# Editing a helical minibinder against a HEAT repeat protein

An arginine on a loop of the target, a HEAT repeat domain-containing protein from Actinomycetes, placed a positive charge at the edge of an otherwise hydrophobic and acidic site. The starting binder had 64 residues in three helices. All structures and effects on binding came from computation, and nothing was measured.

Target sequence: MERLANLAAPLAAPGLGEVLCSIIERDISGLNTEDLVEILGDIGASEAAGSIFRMLQRRIAFDKPAYWLAQKSILALSEFGTEEADEYLRDMTRSDWPDPVRWHAAVALCVEDDLGFDEDRMLGHS

Starting binder: MSEATYRRHAFAIFRAIENAPGLTVEEVQLLRSWMLAASPEEYAQIRRDYDEHTRIRRELKAAQ

This is the structural model for those sequences.
């Protein structure tokens, strides 16, 4: 009955978003969390903003040196476009976070120049 | 959602089910139900494509 494109409709998205939030909160071994975060962003599951942020806080020490999980998380939060997600992104520009994460969050918010961030310094290239 | 995007998401979900034994039976069932909502034929085709992709990837890694 429904075409594949129609499955992006509200019915599928709310159910999948809730399940994926529960899953990423549990730190399950063997899970490719980058993939699941990408899904959350693509389906617009903005209810996942807090789950993504908390998950990243727990895992950031293991995301160096490339910070791929952080980059995917920032992209998803940016794609949500909500005030809550933007508040998380703003927090991620603070000194509590690794410089590469701060850079990517600032770029997502378009405030890297306002904060005086230098790309080479923040990414450890100099 | 485009067909290419749905296919990519389905692959990610199949990988999660395969590689994360800590998922509960309920979580796996919910993930499968989402994928089946497309249609049984589309699900079956994407499942076959995933299995073939996984076989090829394992062969390439073994050749390294």
């Amino acid at each position: 009955m429904e075409r594949l494109a129609n499955l992006a409709a509200p019915l599928a998205a709310p159910g999948l978003g809730e399940v994926l939030c529960s899953i990423i909160e549990r730190d399950i071994s063997g899970l490719n969390t980058e993939d699941l975060v990408e899904i959350l962003g693509d389906i617009g599951a903005s209810e996942a903003a807090g789950s993504i942020f908390r998950m990243l806080q727990r895992r950031i020490a293991f995301d160096k040196p490339a910070y791929w999980l952080a980059q995917k998380s920032i992209l998803a939060l940016s794609e949500f476009g909500t005030e809550e997600a933007d508040e998380y992104l703003r927090d991620m520009t603070r000194s509590d976070w690794p410089d590469p994460v701060r850079w990517h969050a600032a770029v997502a918010l378009c405030v890297e120049d306002d904060l005086g961030f230098d790309e080479d310094r923040m990414l450890g290239h100099s | 959602m485009s067909e290419a995007t749905y296919r990519r998401h389905a692959f990610a979900i199949f990988r999660a089910i395969e590689n994360a034994p800590g998922l509960t039976v309920e979580e796996v069932q919910l993930l499968r139900s989402w994928m089946l909502a497309a249609s049984p034929e589309e699900y079956a085709q994407i499942r076959r494509d995933y299995d073939e992709h996984t076989r090829i990837r394992r062969e390439l890694k073994a050749a390294q």

The binder's first helix set Arg8, His9 and Arg15 against an acidic patch formed by the target's Asp35, Glu38 and Asp42. Its second helix covered the target's Leu16, Val19 and Ile23, while binder Gly22 and Glu27 engaged the target's loop arginine, Arg26. Every edit below was made in the binder.

## 1. Leu30→Arg, Ala37→Leu, Leu60→Glu

These edits left predicted affinity about level, and the starting design remained the running best. Binder Arg30 still lay against the target's Val19 and added a salt bridge to its Glu18, while binder Leu37 reached target Ala8. Binder Leu31 lost target Val19 as Glu27 gained it, and position 60 stayed off the interface.

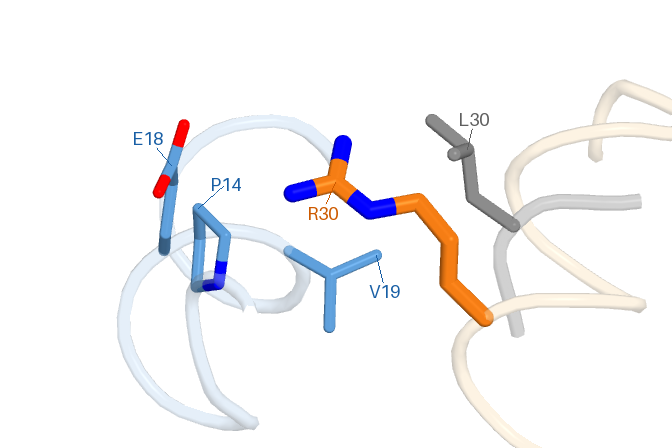
Leu30→Arg beside target Pro14, Glu18 and Val19, with the old side chain gray, the new one orange and target residues blue. The close-ups each come from a single predicted structure, whose polar contacts are dashed; the text follows the consensus of the predictions, so the two can differ.

## 2. Glu3→Leu, Arg8→Phe, Ala20→Lys, Leu31→Met

This set ranked far worse and was dropped. No reliable placement of the binder emerged. Binder Arg8 had formed salt bridges with target Glu38 and Asp42, which phenylalanine cannot do, and Ala20 had rested on target Leu31, an unlikely partner for a charged lysine. Either edit could have contributed.

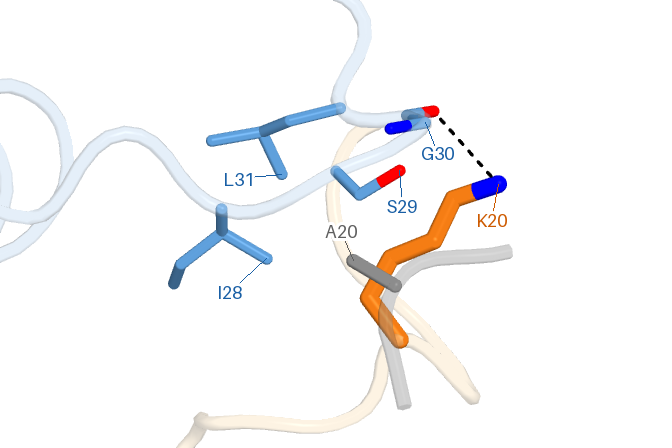
Ala20→Lys near target Ile28, Ser29, Gly30 and Leu31.

## 3. Leu30→Arg, Trp34→Ala, Ala37→Leu, Thr54→Ile

The result was a predicted gain, and this design became the running best. Binder Arg30 and Ala34 preserved the contacts with target Val19 and Leu16, while positions 37 and 54 made no lasting contact. Binder Ile13 newly reached target Leu16, and binder Leu31 reached target Ile23. Removing the bulky tryptophan may have let the helices settle closer, although no variant isolated that edit.

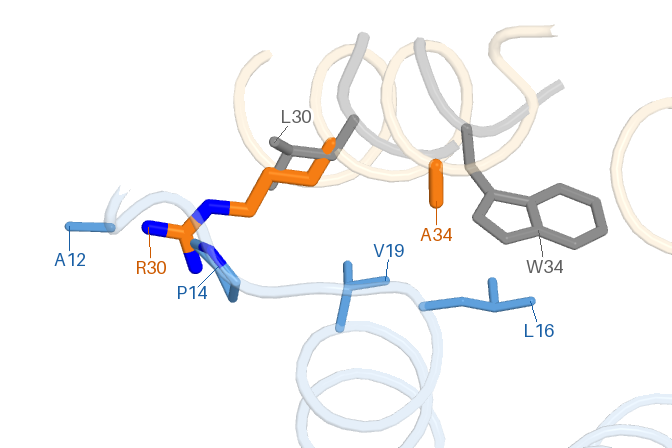
Leu30→Arg and Trp34→Ala with target Ala12, Pro14, Leu16 and Val19.

## 4. Leu23→Met

This single edit was predicted to weaken binding and was not kept. Methionine touched the target's Ile23 as leucine had, but the binder shifted position. Leucine's branched shape probably fitted this spot better than the longer, more flexible chain.

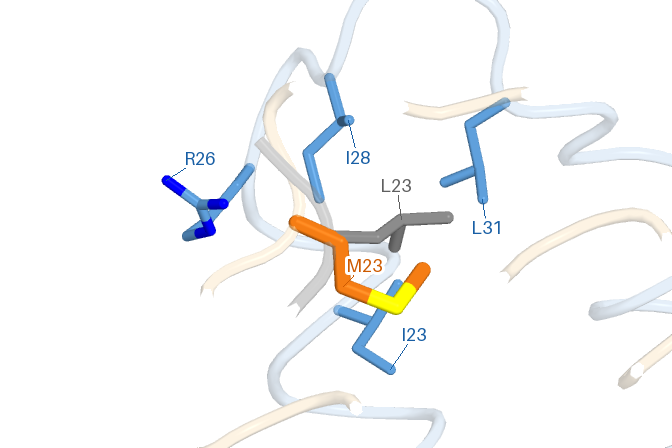
Leu23→Met among target Ile23, Arg26, Ile28 and Leu31.

## 5. Ile13→Ala, Glu27→Ser, Arg30→Lys

Predicted affinity fell steeply, so the step 3 design stood. The variant's position on the target was uncertain. Binder Ile13 had lain against target Leu16 and Ile39, and Glu27 had touched target Ile23 while pairing with Arg26. Shortening both plausibly cost hydrophobic contact and a salt bridge, whereas lysine at 30 preserved the charge.

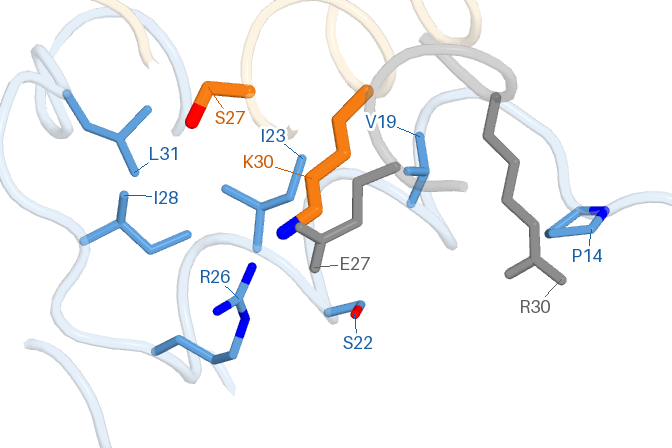
Glu27→Ser and Arg30→Lys, overlaid on the earlier pose, near target Val19, Ile23 and Arg26.

## 6. Ala16→Leu, Leu23→Met, Glu27→Asn

A large predicted loss ruled out this combination, for which no dependable complex was modelled. Neutral asparagine could not replace binder Glu27's salt bridge to target Arg26, and Met23 had already ranked worse alone. Binder Ala16 had only grazed target Leu31, and whether leucine fitted there remained unresolved.

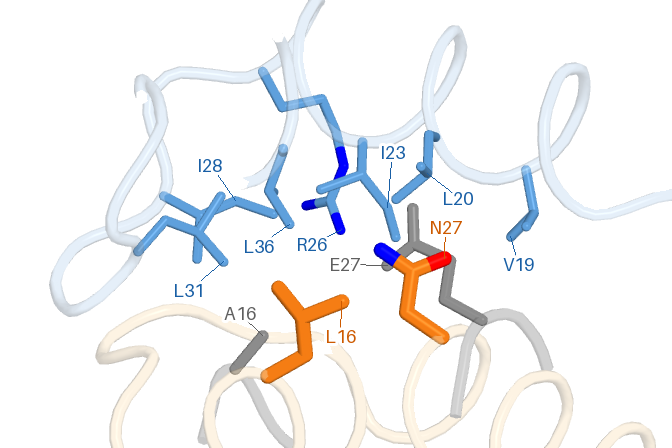
Glu27→Asn and Ala16→Leu, overlaid on the earlier pose, near target Ile23, Arg26 and Leu31.

## 7. Asn19→Asp, Ala20→Val, Glu27→Asp, Leu31→Gln

Together these were predicted to destabilize the complex severely and were discarded. The binder could not be placed with confidence. Polar glutamine replaced a leucine that had covered target Val19 and Ile23, and aspartate at 27 kept the charge but had less reach toward target Arg26. The edits beside target residues 29 to 31, at binder positions 19 and 20, could not be judged separately.

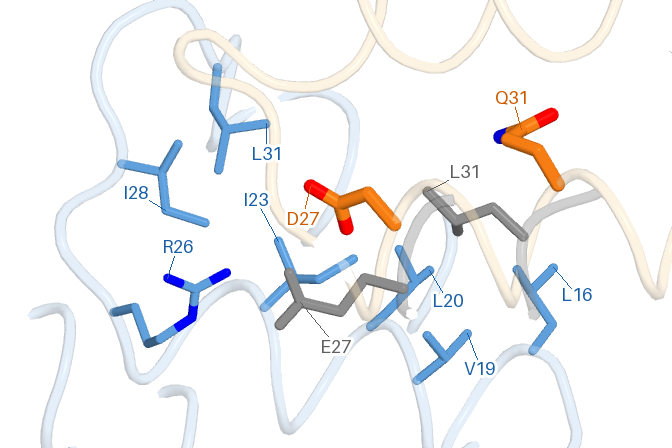
Leu31→Gln and Glu27→Asp, overlaid on the earlier pose, near target Val19, Ile23 and Arg26.

## 8. His9→Phe, Gly22→Arg, Leu23→Val, Glu27→Tyr

The variant ranked far below the running best and was set aside. It adopted a different binding mode, in which binder positions 9, 23 and 27 lost their contacts and Arg22 lay against target Glu79. Both polar links to target Arg26 and the hydrogen bond to target Asp42 were gone, suggesting that these had helped orient the binder.

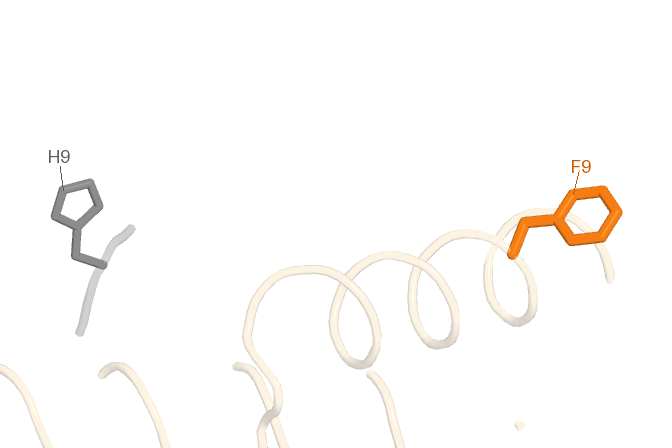
His9→Phe, with the old binder overlaid on the new pose and no target residue near enough to draw.

## 9. Ala16→Leu, Leu23→Met, Glu27→Tyr, Arg30→His

These edits were predicted to weaken binding greatly and were not carried forward. As in step 6, the binder's placement was unresolved. Tyrosine offered no negative charge for target Arg26, and histidine lacked the long aliphatic stem with which binder Arg30 could cover target Val19. The unfavorable Met23 was also present.

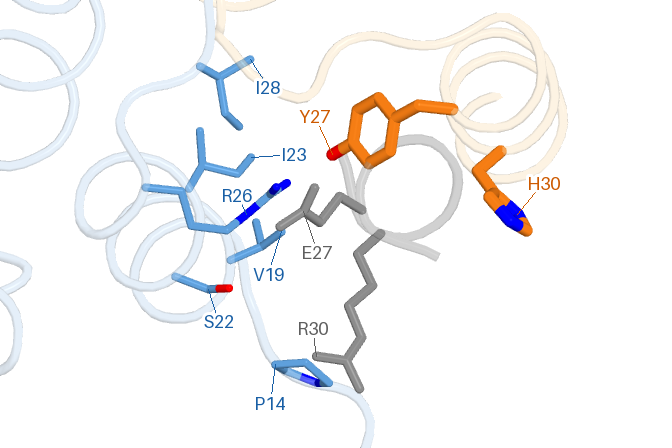
Glu27→Tyr and Arg30→His, overlaid on the earlier pose, near target Val19, Ile23 and Arg26.

## 10. Leu23→Val, Thr24→Glu, Arg30→Asn, Ala34→Leu

Predicted affinity dropped sharply, leaving the running best unchanged. No trustworthy binding geometry was found. Valine and asparagine shortened the side chains that had met target Ile23 and Val19, while leucine added bulk beside target Leu16. Any benefit from an acid at binder position 24, which had brushed target Arg26, was hidden.

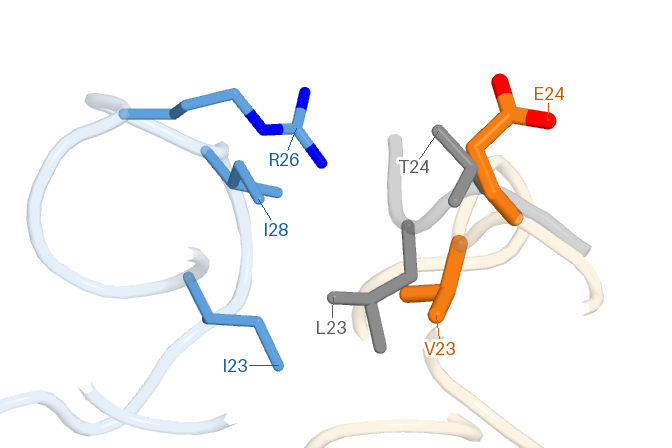
Leu23→Val and Thr24→Glu, overlaid on the earlier pose, near target Ile23, Arg26 and Ile28.

## 11. His9→Tyr, Ala12→Lys, Ala20→Glu, Ala34→Ile

This set produced a large predicted loss and was rejected. Binder Lys12 gained a salt bridge to target Glu38, and Ile34 touched target Gly15 as well as Leu16. However, binder Tyr9 lay against target Asp42 and Ile43 without histidine's hydrogen bond, Glu20 lost target Leu31, and Ile13 lost target Leu16. The new contacts apparently did not compensate.

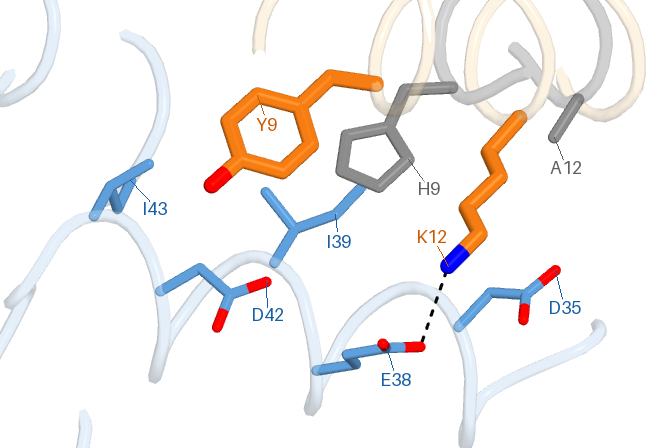
His9→Tyr and Ala12→Lys near target Asp35, Glu38, Ile39, Asp42 and Ile43, with the old binder overlaid on the new pose.

## 12. His9→Lys, Arg30→Lys, Ala34→Val

The design ranked much worse and was abandoned. Its modelled complex was too uncertain to read. Binder His9 had both touched target Ile39 and hydrogen-bonded to Asp42, and lysine suited the acid in charge but perhaps not in shape. The accompanying edits beside target Val19 and Leu16 prevented a firm attribution.

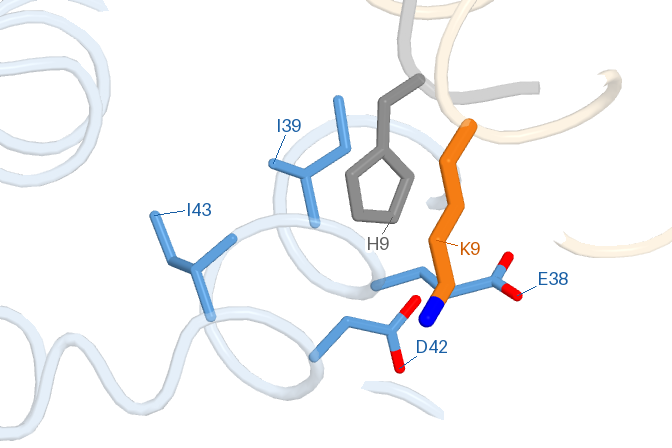
His9→Lys, overlaid on the earlier pose, near target Glu38, Ile39, Asp42 and Ile43.

## 13. Arg8→Ile, Asn19→Gln, Gly22→Asp, Arg30→Gly

Binding was predicted to weaken substantially, and the step 3 design was retained. The binder shifted, with Asp22 keeping the backbone hydrogen bond to target Arg26 and Gln19 skimming target Gly30. Binder Leu23 and Leu31 gained target Ile28 and Leu20, respectively. These gains were probably outweighed by the lost salt bridges to target Glu38 and Asp42, and by helix-destabilizing Gly30 in the binder, which scarcely reached target Val19.

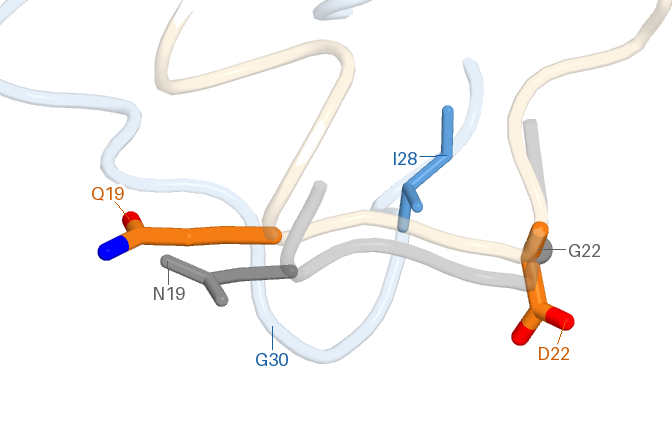
Gly22→Asp and Asn19→Gln near target Ile28 and Gly30.

## 14. His9→Val, Arg30→Ile, Ala34→Met

These hydrophobic replacements caused a large predicted loss and were not adopted. Binder Val9 kept target Ile39 but lost Asp42, Ile30 stayed on target Val19, and Met34 met target Gly15 and Leu16. Binder Thr5 and Tyr6 made new contacts, but Ile13 lost target Leu16 and Ile39, and binder Leu31 lost target Ile23. As in step 11, added bulk at 34 may have displaced neighboring side chains.

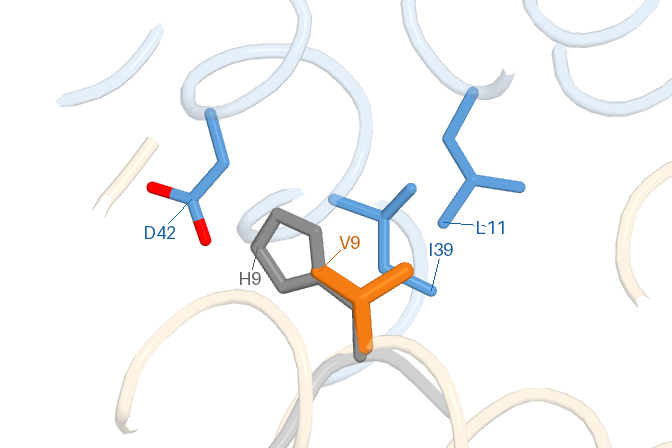
His9→Val near target Leu11, Ile39 and Asp42, with the old binder overlaid on the new pose.

## 15. Leu36→Arg

Predicted affinity rose, making this the new running best. The leucine had made no persistent contact, whereas binder Arg36 reached the target's Pro10. Its longer side chain probably extended the edge of the interface while leaving the charged tip in water.

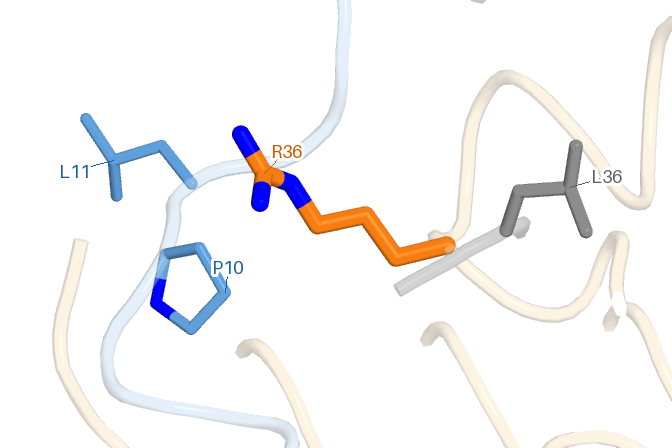
Leu36→Arg near target Pro10 and Leu11, with the old binder overlaid on the new pose.

## 16. Asp49→Glu, Tyr50→Trp, Ile56→Thr

These edits were predicted to stabilize the complex and were kept. All lay in the binder's third helix and had no stable target contact before or after, so the contacts did not explain the gain.

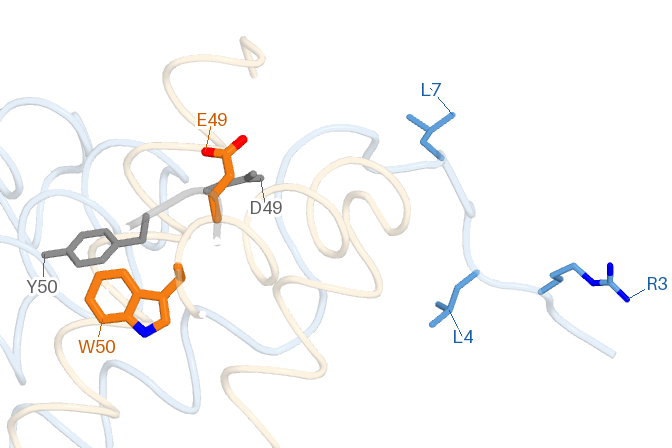
Asp49→Glu and Tyr50→Trp with target Arg3, Leu4 and Leu7.

## The final design

The step 16 design was the overall best. It combined the edits of steps 3, 15 and 16, ranked far better than the start and had a confidently predicted interface. In this model, binder Arg30 formed a salt bridge with target Glu18, although Arg36 no longer showed a steady contact.

Final binder: MSEATYRRHAFAIFRAIENAPGLTVEEVQRLRSAMRLASPEEYAQIRREWDEHIRTRRELKAAQ

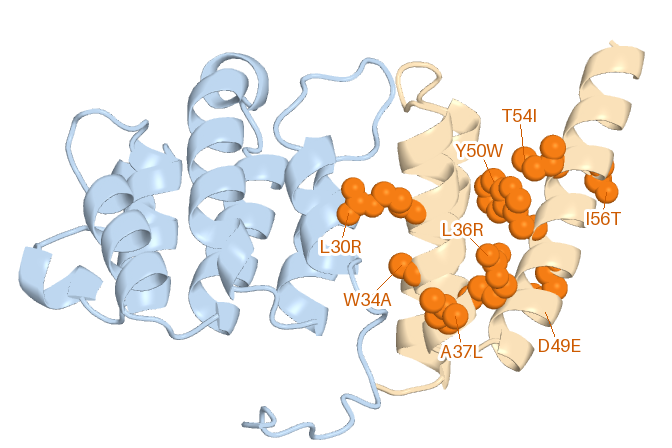
The final complex, with the target pale blue, the binder pale orange and side chains that differ from the start as orange spheres.

## What the predictions favor

At the target's acidic patch, the predictions favored binder Arg8 and Arg15 for salt bridges, and His9 for a hydrogen bond to target Asp42. At target Arg26, they favored the backbone of binder Gly22 and a long acidic side chain, Glu27. Every variant that replaced Arg8, His9 or Glu27 ranked far worse, though always alongside other edits.

Across the target's hydrophobic surface, the favored binder residues were Ile13, Leu23 and Leu31, with small alanines at 20 and 34. Arginine suited position 30, between target Val19 and Glu18, and improved the ranking on its own at 36. The predictions argued against methionine at 23 and, less directly, against charge at 20, a polar residue at 31, renewed bulk at 34 and trading the polar anchors for hydrophobic groups.